Designing a minibinder against a BadM/Rrf2 family regulator from Marininema

An arginine projects from one helix of the target, with a pair of lysines nearby on one side and a valine and a glutamine on the other. The target is a BadM/Rrf2 family transcriptional regulator from Marininema, possibly just one domain of it, and the binder is a 63-residue minibinder with two helices. All structures and binding effects described here are computed, not measured.

Target sequence: MRIKSSMEQAVYTLLLLARLPGHTSLTAEAISERMGTSPSYFKKGMRQLVQAGLVRSSTGIRGGFSLSRPPSAITLLDIFLAVEGHGSLYQDGGVHDRVLHSDSSTRCILSTVMYRAESAWKQELAKETLSSMLEELQHKYPSDCLKTMDEWIHLQIERVE

Starting binder: MSISKKELNEALSTLATQISNRIDYLEETRDKYSKDKKADAVLKRIITILEEFFYAVNELRRQ

Modelled complex:
């Protein structure tokens, strides 16, 4: 199993949006530039976050994005499902039936184990929120990480005024 | 007969997905024919319109 860079970009995008002062927003262009990613690839990820109800799009001059829910109400599982979808990571290829010469009425042993493992893994993601991640960043990287992020945000907001 | 809020949200969600898929298709087309500046400008303009439509549809889902 491999978590894609789209998950990483979504998490850090949401962390940036979580630091916004009230009634402000960031443009896709500003965020994609900060992350060093192509605008079109970044915009695809942003559409996934908006459709999942994690991000809202604002109207007005240039437009922009902000969180649709408080950081305490957004879990890492929410983010994962938004960018990776709700499909199971394991899909039965029919090899079980061919090797054992069984009809399809017998549930695949491997599928049962893989579904259980996926459930446990998703339960761990559901325990983490944007709030808990921000708290961890503040404790583990005291002033420099969040201060740098907030300073960059302030510069972006001043450019839009 | 009236539509339930759940049924309306599902219809709008389906529409948003269809719009997003069309945007992705047009972005692929832009990449494939990036040297054709006239086509690129047209595709970029259509993508912008579709993006605005996508966000408008999702804002309606929030209401």
């Amino acid at each position: 199993m491999r978590i894609k860079s789209s998950m990483e970009q979504a998490v850090y995008t949401l962390l940036l949006l979580a630091r916004l002062p009230g009634h402000t927003s960031l443009t896709a262009e500003a965020i994609s530039e900060r992350m060093g990613t192509s605008p079109s690839y970044f915009k695809k990820g942003m559409r996934q976050l908006v459709q999942a109800g994690l991000v809202r799009s604002s109207t007005g001059i240039r437009g922009g994005f902000s969180l649709s829910r408080p950081p305490s109400a957004i879990t890492l599982l929410d983010i994962f499902l938004a960018v990776e979808g709700h499909g199971s990571l394991y899909q039965d290829g029919g090899v079980h039936d061919r090797v054992l010469h069984s009809d399809s009425s017998t549930r695949c042993i491997l599928s049962t184990v893989m579904y259980r493992a996926e459930s446990a893994w998703k339960q761990e993601l559901a325990k983490e929120t944007l709030s808990s991640m921000l708290e961890e960043l503040q404790h583990k990287y005291p002033s420099d990480c969040l201060k740098t992020m907030d300073e960059w945000i302030h510069l972006q907001i001043e450019r839009v005024e | 007969m009236s539509i339930s809020k759940k049924e309306l949200n599902e219809a709008l969600s389906t529409l948003a997905t269809q719009i997003s898929n069309r945007i992705d298709y047009l972005e692929e087309t832009r990449d494939k024919y990036s040297k054709d500046k006239k086509a690129d400008a047209v595709l970029k303009r259509i993508i912008t319109i579709l993006e605005e439509f996508f966000y408008a549809v999702n804002e309606l889902r929030r209401q």

That arginine is the target's R47, flanked by K43, K44, V50 and Q51. The binder's first helix meets this patch through S13, T17, S20, I23 and D24. Its second helix supplies F54, Y55, N58 and E59, with Y55 resting against the target's V50, S57 and F65, and its tail adds R61 and R62. Each trial modifies the incumbent, the best design so far, and is compared with it.

Trial 1. F54->L + R61->K + R62->K is predicted to weaken binding greatly. The model cannot place this variant reliably, so only the old contacts are known: the binder's F54 lies against the target's R47 and V50, its R61 hydrogen-bonds to the backbone of Q51, and its R62 to S68. Lysine keeps arginine's charge but lacks its flat, multi-donor tip, and leucine lacks the ring. This trial cannot separate those losses.

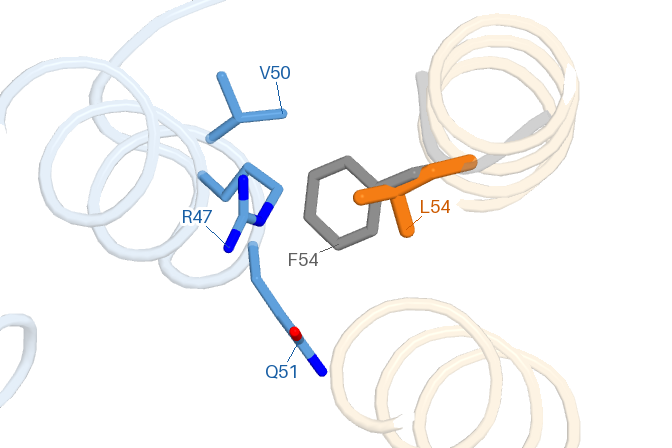
F54->L overlaid on the incumbent's pose near target R47, V50 and Q51, with the old side chain gray, the new one orange and target residues blue. Each close-up shows one of several predicted models, with close polar atoms joined by dashes; the text follows the consensus of the predictions, so the two can differ.

Trial 2. S13->N + T48->D + E59->R is predicted to strengthen binding. The binder's N13 keeps the backbone hydrogen bond to the target's Q51 and adds a side-chain bond. R59 gives up the glutamate's salt bridge to target R56, instead bonding to S57 and lying against T59. D48 makes no consistent contact. Elsewhere, the binder's E51 forms a salt bridge with target R47, and its R62 no longer crowds the like-charged R56. Any of these could help, and all three substitutions pass into the new incumbent.

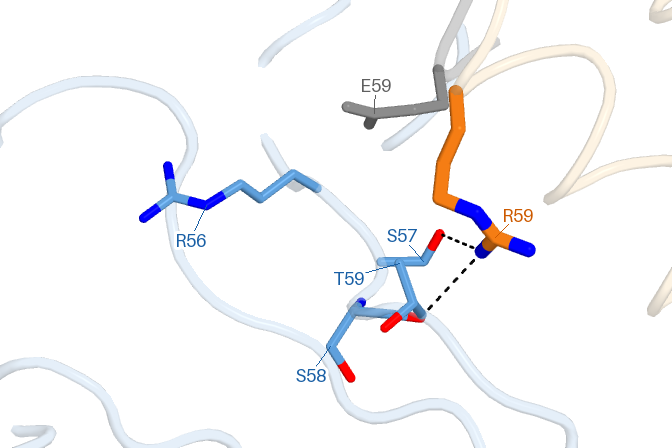
E59->R beside the target's R56, S57, S58 and T59.

Trial 3. With N58->M, computed binding goes up. The asparagine sits against the target's V50, while methionine reaches both V50 and Q51, and a flexible, nonpolar chain probably suits that valine better than an amide does. The binder's R61 also gains a hydrogen bond to the V50 backbone and settles against Q51, although N13 loses its side-chain bond to Q51 and F54 loses contact with it. M58 is carried forward.

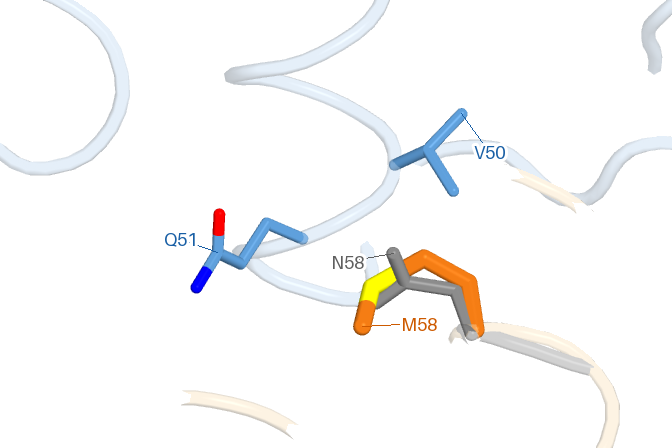
N58->M with the target's V50 and Q51.

Trial 4. S20->D + L26->A + E52->G is predicted to bind worse. The binder's D20 replaces a hydrogen bond to the target's R47 with salt bridges to K44 and R47, which looks favorable, and positions 26 and 52 lie outside the interface. The contacts therefore do not explain the loss. A smaller side chain at 26 or a glycine within a helix might destabilize the binder itself.

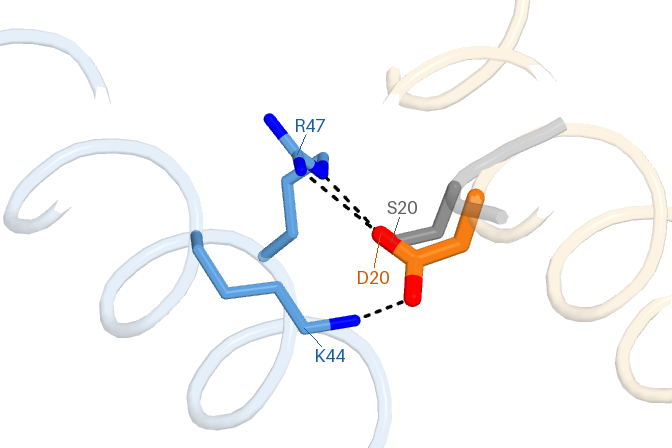
S20->D facing the target's K44 and R47.

Trial 5. E51->L is predicted to be deleterious. The binder's glutamate lies along the target's K43 and forms a salt bridge with R47. Leucine touches R47 and I61 instead, and the binder's D48 also reaches that isoleucine. The added packing apparently cannot repay the loss of a negative charge beside this basic patch.

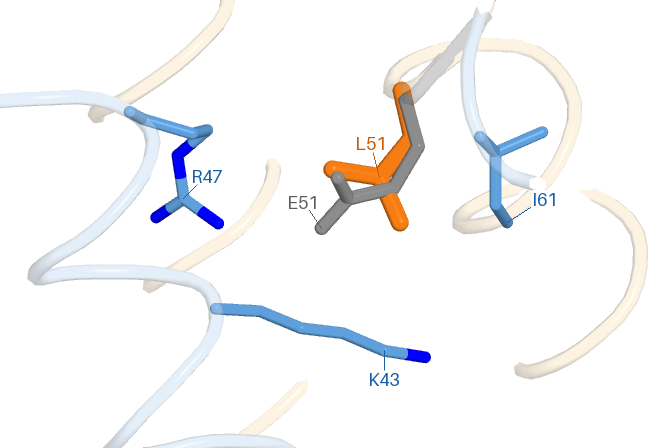
E51->L among the target's K43, R47 and I61.

Trial 6. A16->P makes the design less likely to bind, by the model. Either residue only grazes the target's Q51, but the binder's N13 loses its hydrogen bond there, and R61 loses its bonds to the backbone of V50 and Q51. Proline has no amide hydrogen and probably distorts the first helix, a cost that a new contact between binder F54 and target V50 does not offset.

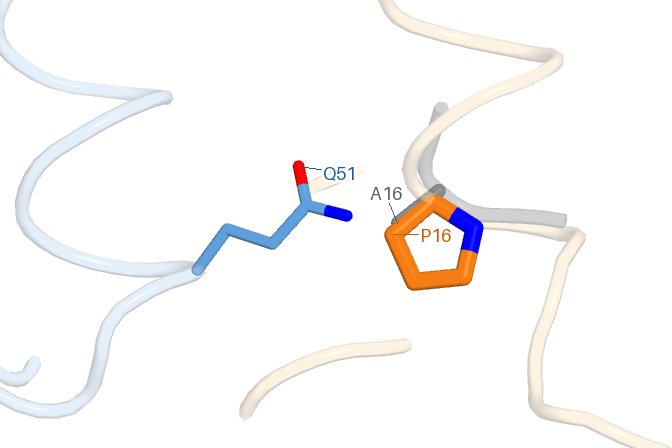
A16->P near the target's Q51.

Trial 7. F53->A is predicted to be neutral. Neither side chain engages the target, so even the removal of a whole aromatic ring has little computed effect here. The incumbent keeps F53.

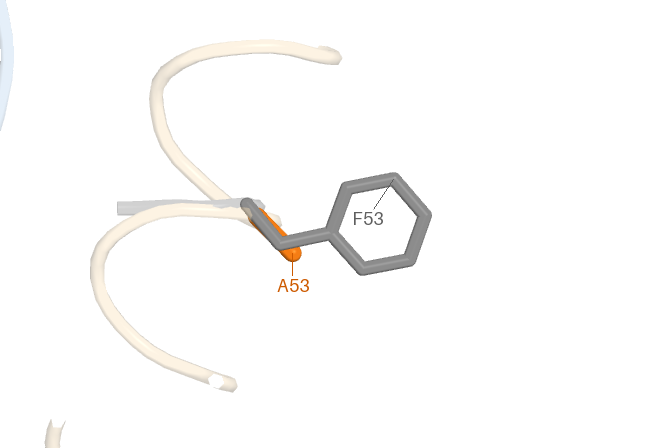
F53->A, with no target residue close enough to draw.

Trial 8. D40->S + A41->S + E52->G leaves computed binding about the same, and the incumbent stands. All three positions in the binder's second helix stay clear of the target. Glycine at 52 is tolerated in this company, which makes it a less likely sole cause of the loss in trial 4.

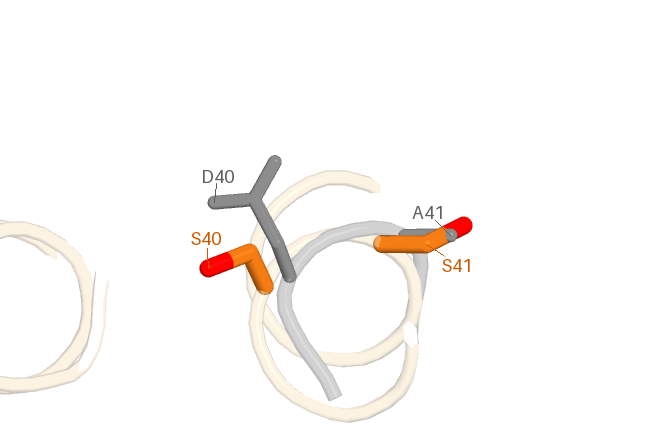
D40->S and A41->S, with no target residue in drawing range.

Trial 9. S4->A + S20->D + T29->L is predicted to bind about as well as the incumbent and is not adopted. The binder's positions 4 and 29 are away from the interface. D20 again pairs with the target's K44 and R47, and the binder's E51 gains a salt bridge to K43. The extra pairing brings no evident benefit, perhaps because the binder's D24 already serves K44 and R47. Suspicion for trial 4 now leans toward L26->A, though it is never tested alone.

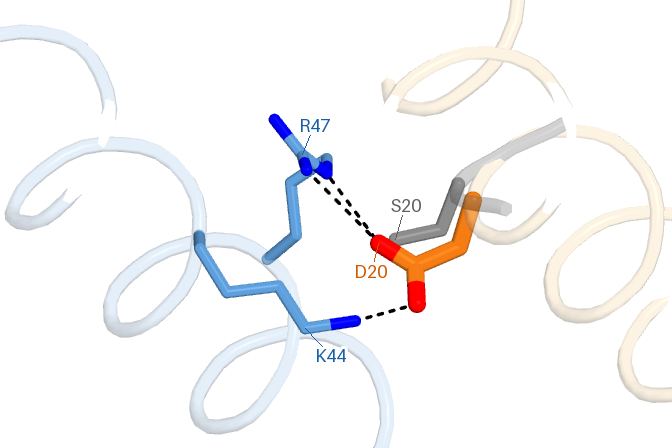
S20->D alongside the target's K44 and R47.

Trial 10. D24->K + E51->K + F54->Y sends computed binding sharply down, and no dependable bound structure emerges. In the incumbent, D24 pairs with the target's K44 and R47, E51 pairs with R47, and F54 rests against that same arginine. Turning both acids into lysines presumably replaces attraction with repulsion. The effect of tyrosine's added hydroxyl cannot be read separately.

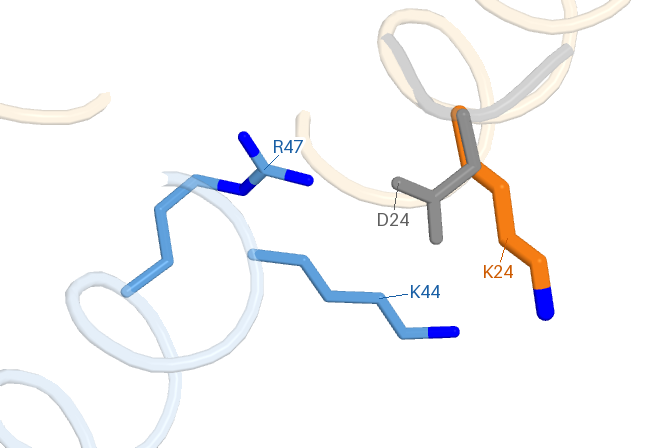
D24->K overlaid on the incumbent's pose, with the target's K44 and R47.

Trial 11. F54->L is predicted to bind much worse. Leucine still touches the target's R47, so the mere presence of a contact does not explain the difference. A flat aromatic ring can stack against arginine and interact with its charge, which a branched aliphatic chain cannot do. This substitution could account for much of the loss in trial 1.

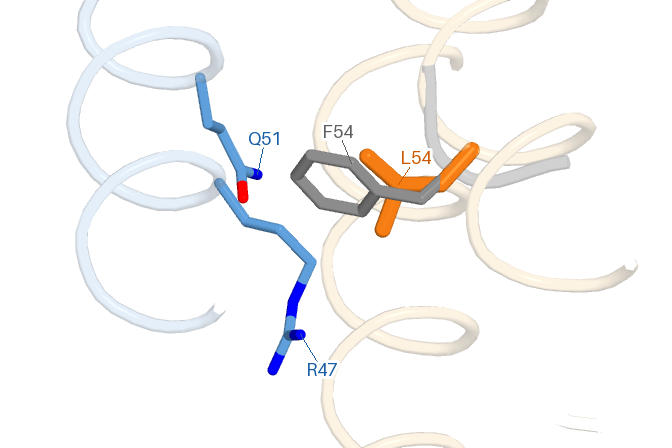
F54->L beside the target's R47 and Q51.

Trial 12. N13->K + E27->Y + R61->D is predicted to be strongly deleterious. The binder's K13 keeps the backbone hydrogen bond to the target's Q51, and Y27 makes fuller contact with S40. D61, however, loses the arginine's hold on V50 and Q51, since aspartate is short and cannot donate hydrogen bonds to backbone carbonyls. The binder's R62 also returns to the like-charged target R56. The loosened tail is a plausible cause, though not an isolated one.

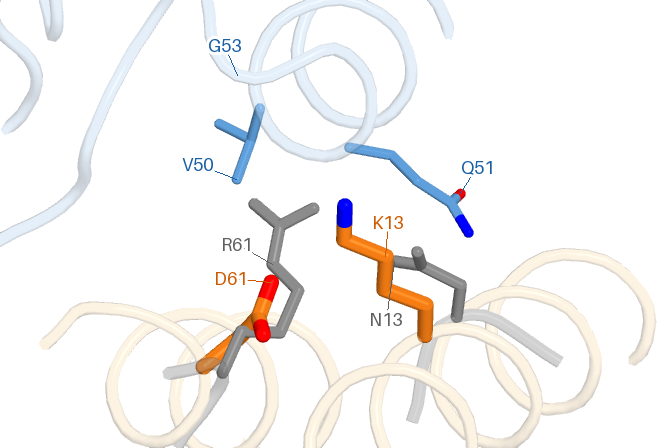
R61->D and N13->K around the target's V50, Q51 and G53.

Trial 13. With N13->S + I23->L + R59->W, the design is far less likely to bind, by the model. The binder's S13 and L23 preserve the contacts with the target's Q51 and R47. W59 lies against target G60, abandoning the arginine's contacts with S57 and T59. In the binder's tail, R62 moves onto target R56 and S57 while R61 lets go of V50 and Q51. The bulky ring may be shifting this end of the helix.

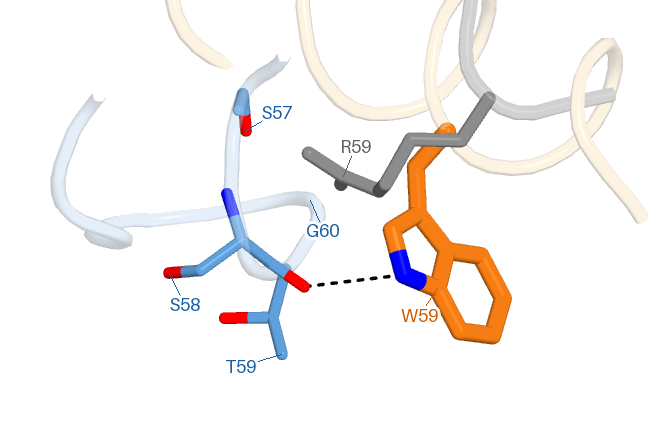
W59, from R59->W, near the target's S57, S58, T59 and G60.

Trial 14. E51->K is predicted to weaken binding severely, and the model finds no convincing way to seat the binder. A positive charge replaces the acid that sits by the target's K43 and R47. Together with trial 5, this suggests that removing the negative charge is costly and reversing it is costlier.

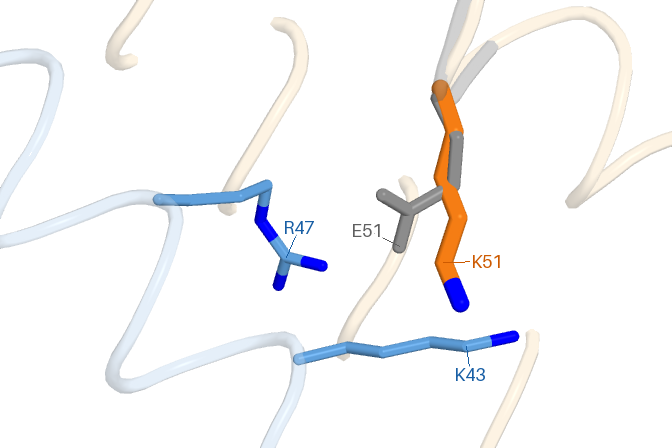
E51->K overlaid on the incumbent's pose, with the target's K43 and R47.

Trial 15. For F54->W, computed binding goes down steeply. Tryptophan covers more of the target, touching V50 and Q51 as well as R47, but the binder's R59 loses its hydrogen bond to target S57. The larger ring may push the second helix out of position. Since leucine also fares badly, the site seems to select for phenylalanine's size and shape, beyond aromaticity alone.

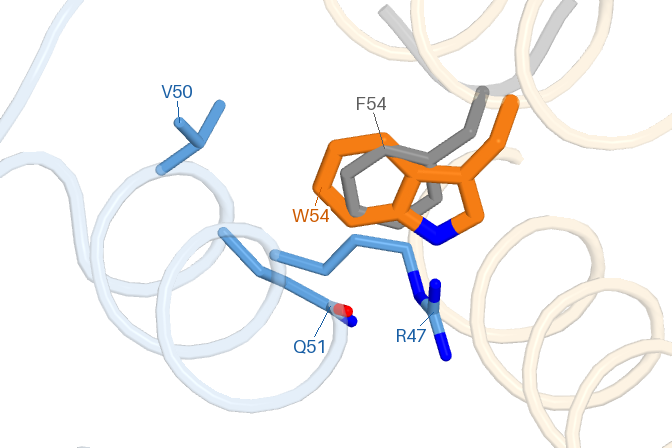
F54->W against the target's R47, V50 and Q51.

Trial 16. N13->K + T17->V + E51->Q is predicted to bind far worse. The binder's K13 disengages from the target's Q51, and V17, lacking threonine's hydroxyl, only brushes it. The binder's R61 also loses its contacts with that glutamine and V50. The new glutamine at binder position 51 still reaches target K43 and hydrogen-bonds to R47, but carries no charge. Both polar patches are compromised, so the blame cannot be apportioned.

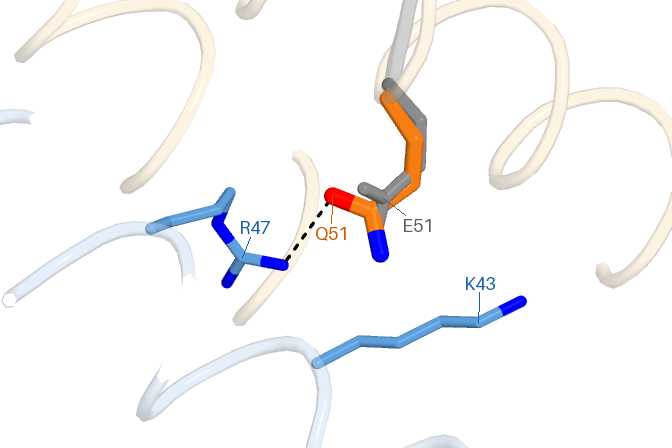
E51->Q with the target's K43 and R47.

Trial 17. I23->Y + D24->W + R59->E is predicted to be highly deleterious. The binder's Y23 stays against the target's R47 and W24 against K44, but the aspartate's salt bridges are gone. E59 makes only glancing contact with target S57 and does not recover its original pairing with R56. Aromatic bulk seems a poor exchange for these polar interactions.

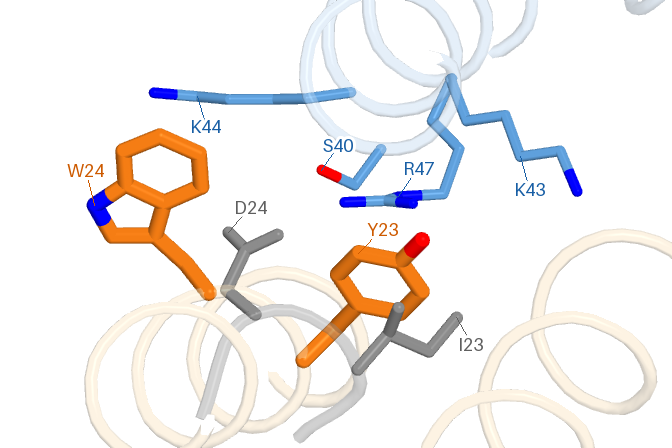
D24->W and I23->Y near the target's S40, K43, K44 and R47.

Trial 18. T17->I + I23->T + E51->D is predicted to weaken binding substantially. The binder's I17 cannot hydrogen-bond to the target's Q51, and T23 offers R47 less nonpolar surface. D51 keeps the salt bridge to R47 but no longer lies along target K43, which pairs with the binder's D48 instead. Preserving the charge is evidently not enough in this combination.

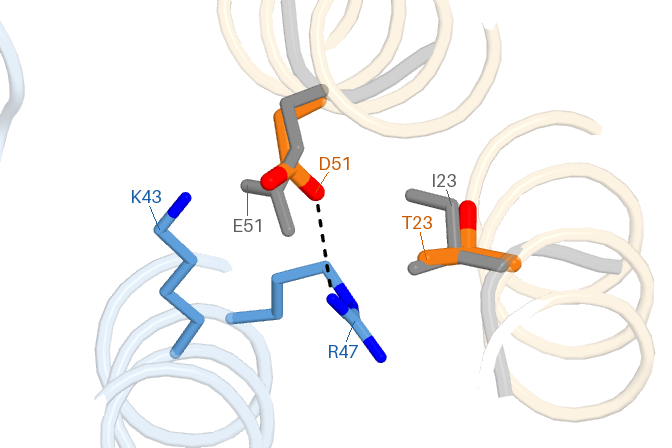
E51->D and I23->T beside the target's K43 and R47.

Trial 19. A16->Y + D24->Q + R59->A lowers computed binding by a large margin. The binder's Y16 gains contact with the target's Q51, and its Y55 with G60 and I61. However, Q24 touches K44 without the salt bridges, and A59 is too short to reach target S57 or T59. As in trial 17, positions 24 and 59 change together, so their contributions remain entangled.

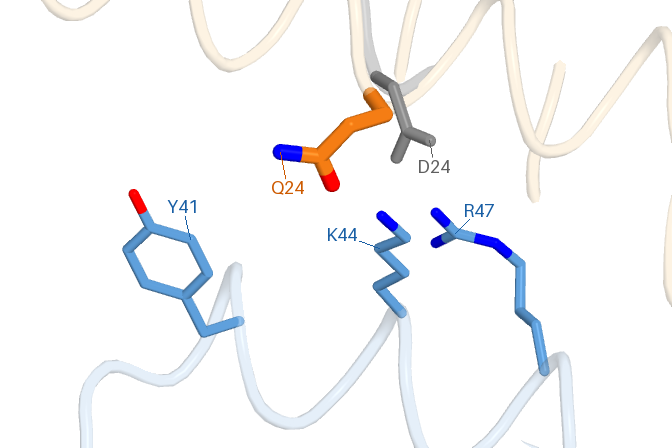
D24->Q near the target's Y41, K44 and R47.

The best design overall is the one from trial 3, carrying S13->N + T48->D + N58->M + E59->R. It is predicted to bind far better than the starting binder, with a confidently modelled interface.

Final binder: MSISKKELNEALNTLATQISNRIDYLEETRDKYSKDKKADAVLKRIIDILEEFFYAVMRLRRQ

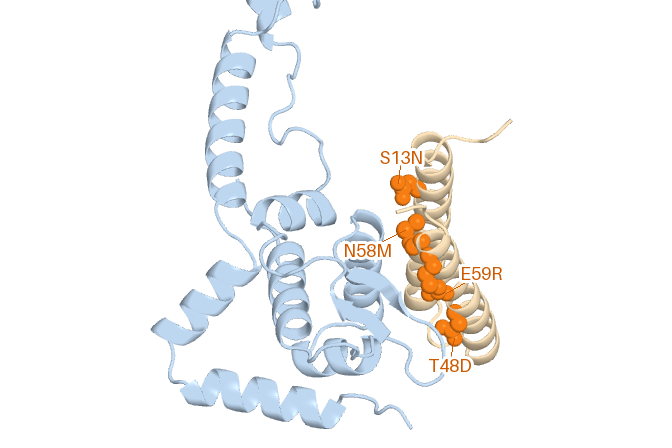
The final complex, with the target pale blue, the binder pale orange and side chains that differ from the start as orange spheres.

The predictions favor a binder that surrounds the target's R47 with both charge and shape. The firmest evidence, from single substitutions, supports glutamate at binder position 51, phenylalanine at 54, and methionine over asparagine at 58, against the target's V50 and Q51. Combined substitutions suggest keeping aspartate at 24 for target K44 and R47, threonine at 17 to bond with Q51, arginine at 59 for S57 and T59, and arginine at 61 for the backbone of V50 and Q51. The binder's N13, S20, I23 and Y55 complete the interface, though their individual worth is untested.

The predictions disfavor a positive charge facing the basic patch, neutral replacements for the acids at 24 and 51, leucine or tryptophan at 54, and proline at 16 in the first helix. Additional salt bridges or a larger contact area do not by themselves improve computed binding.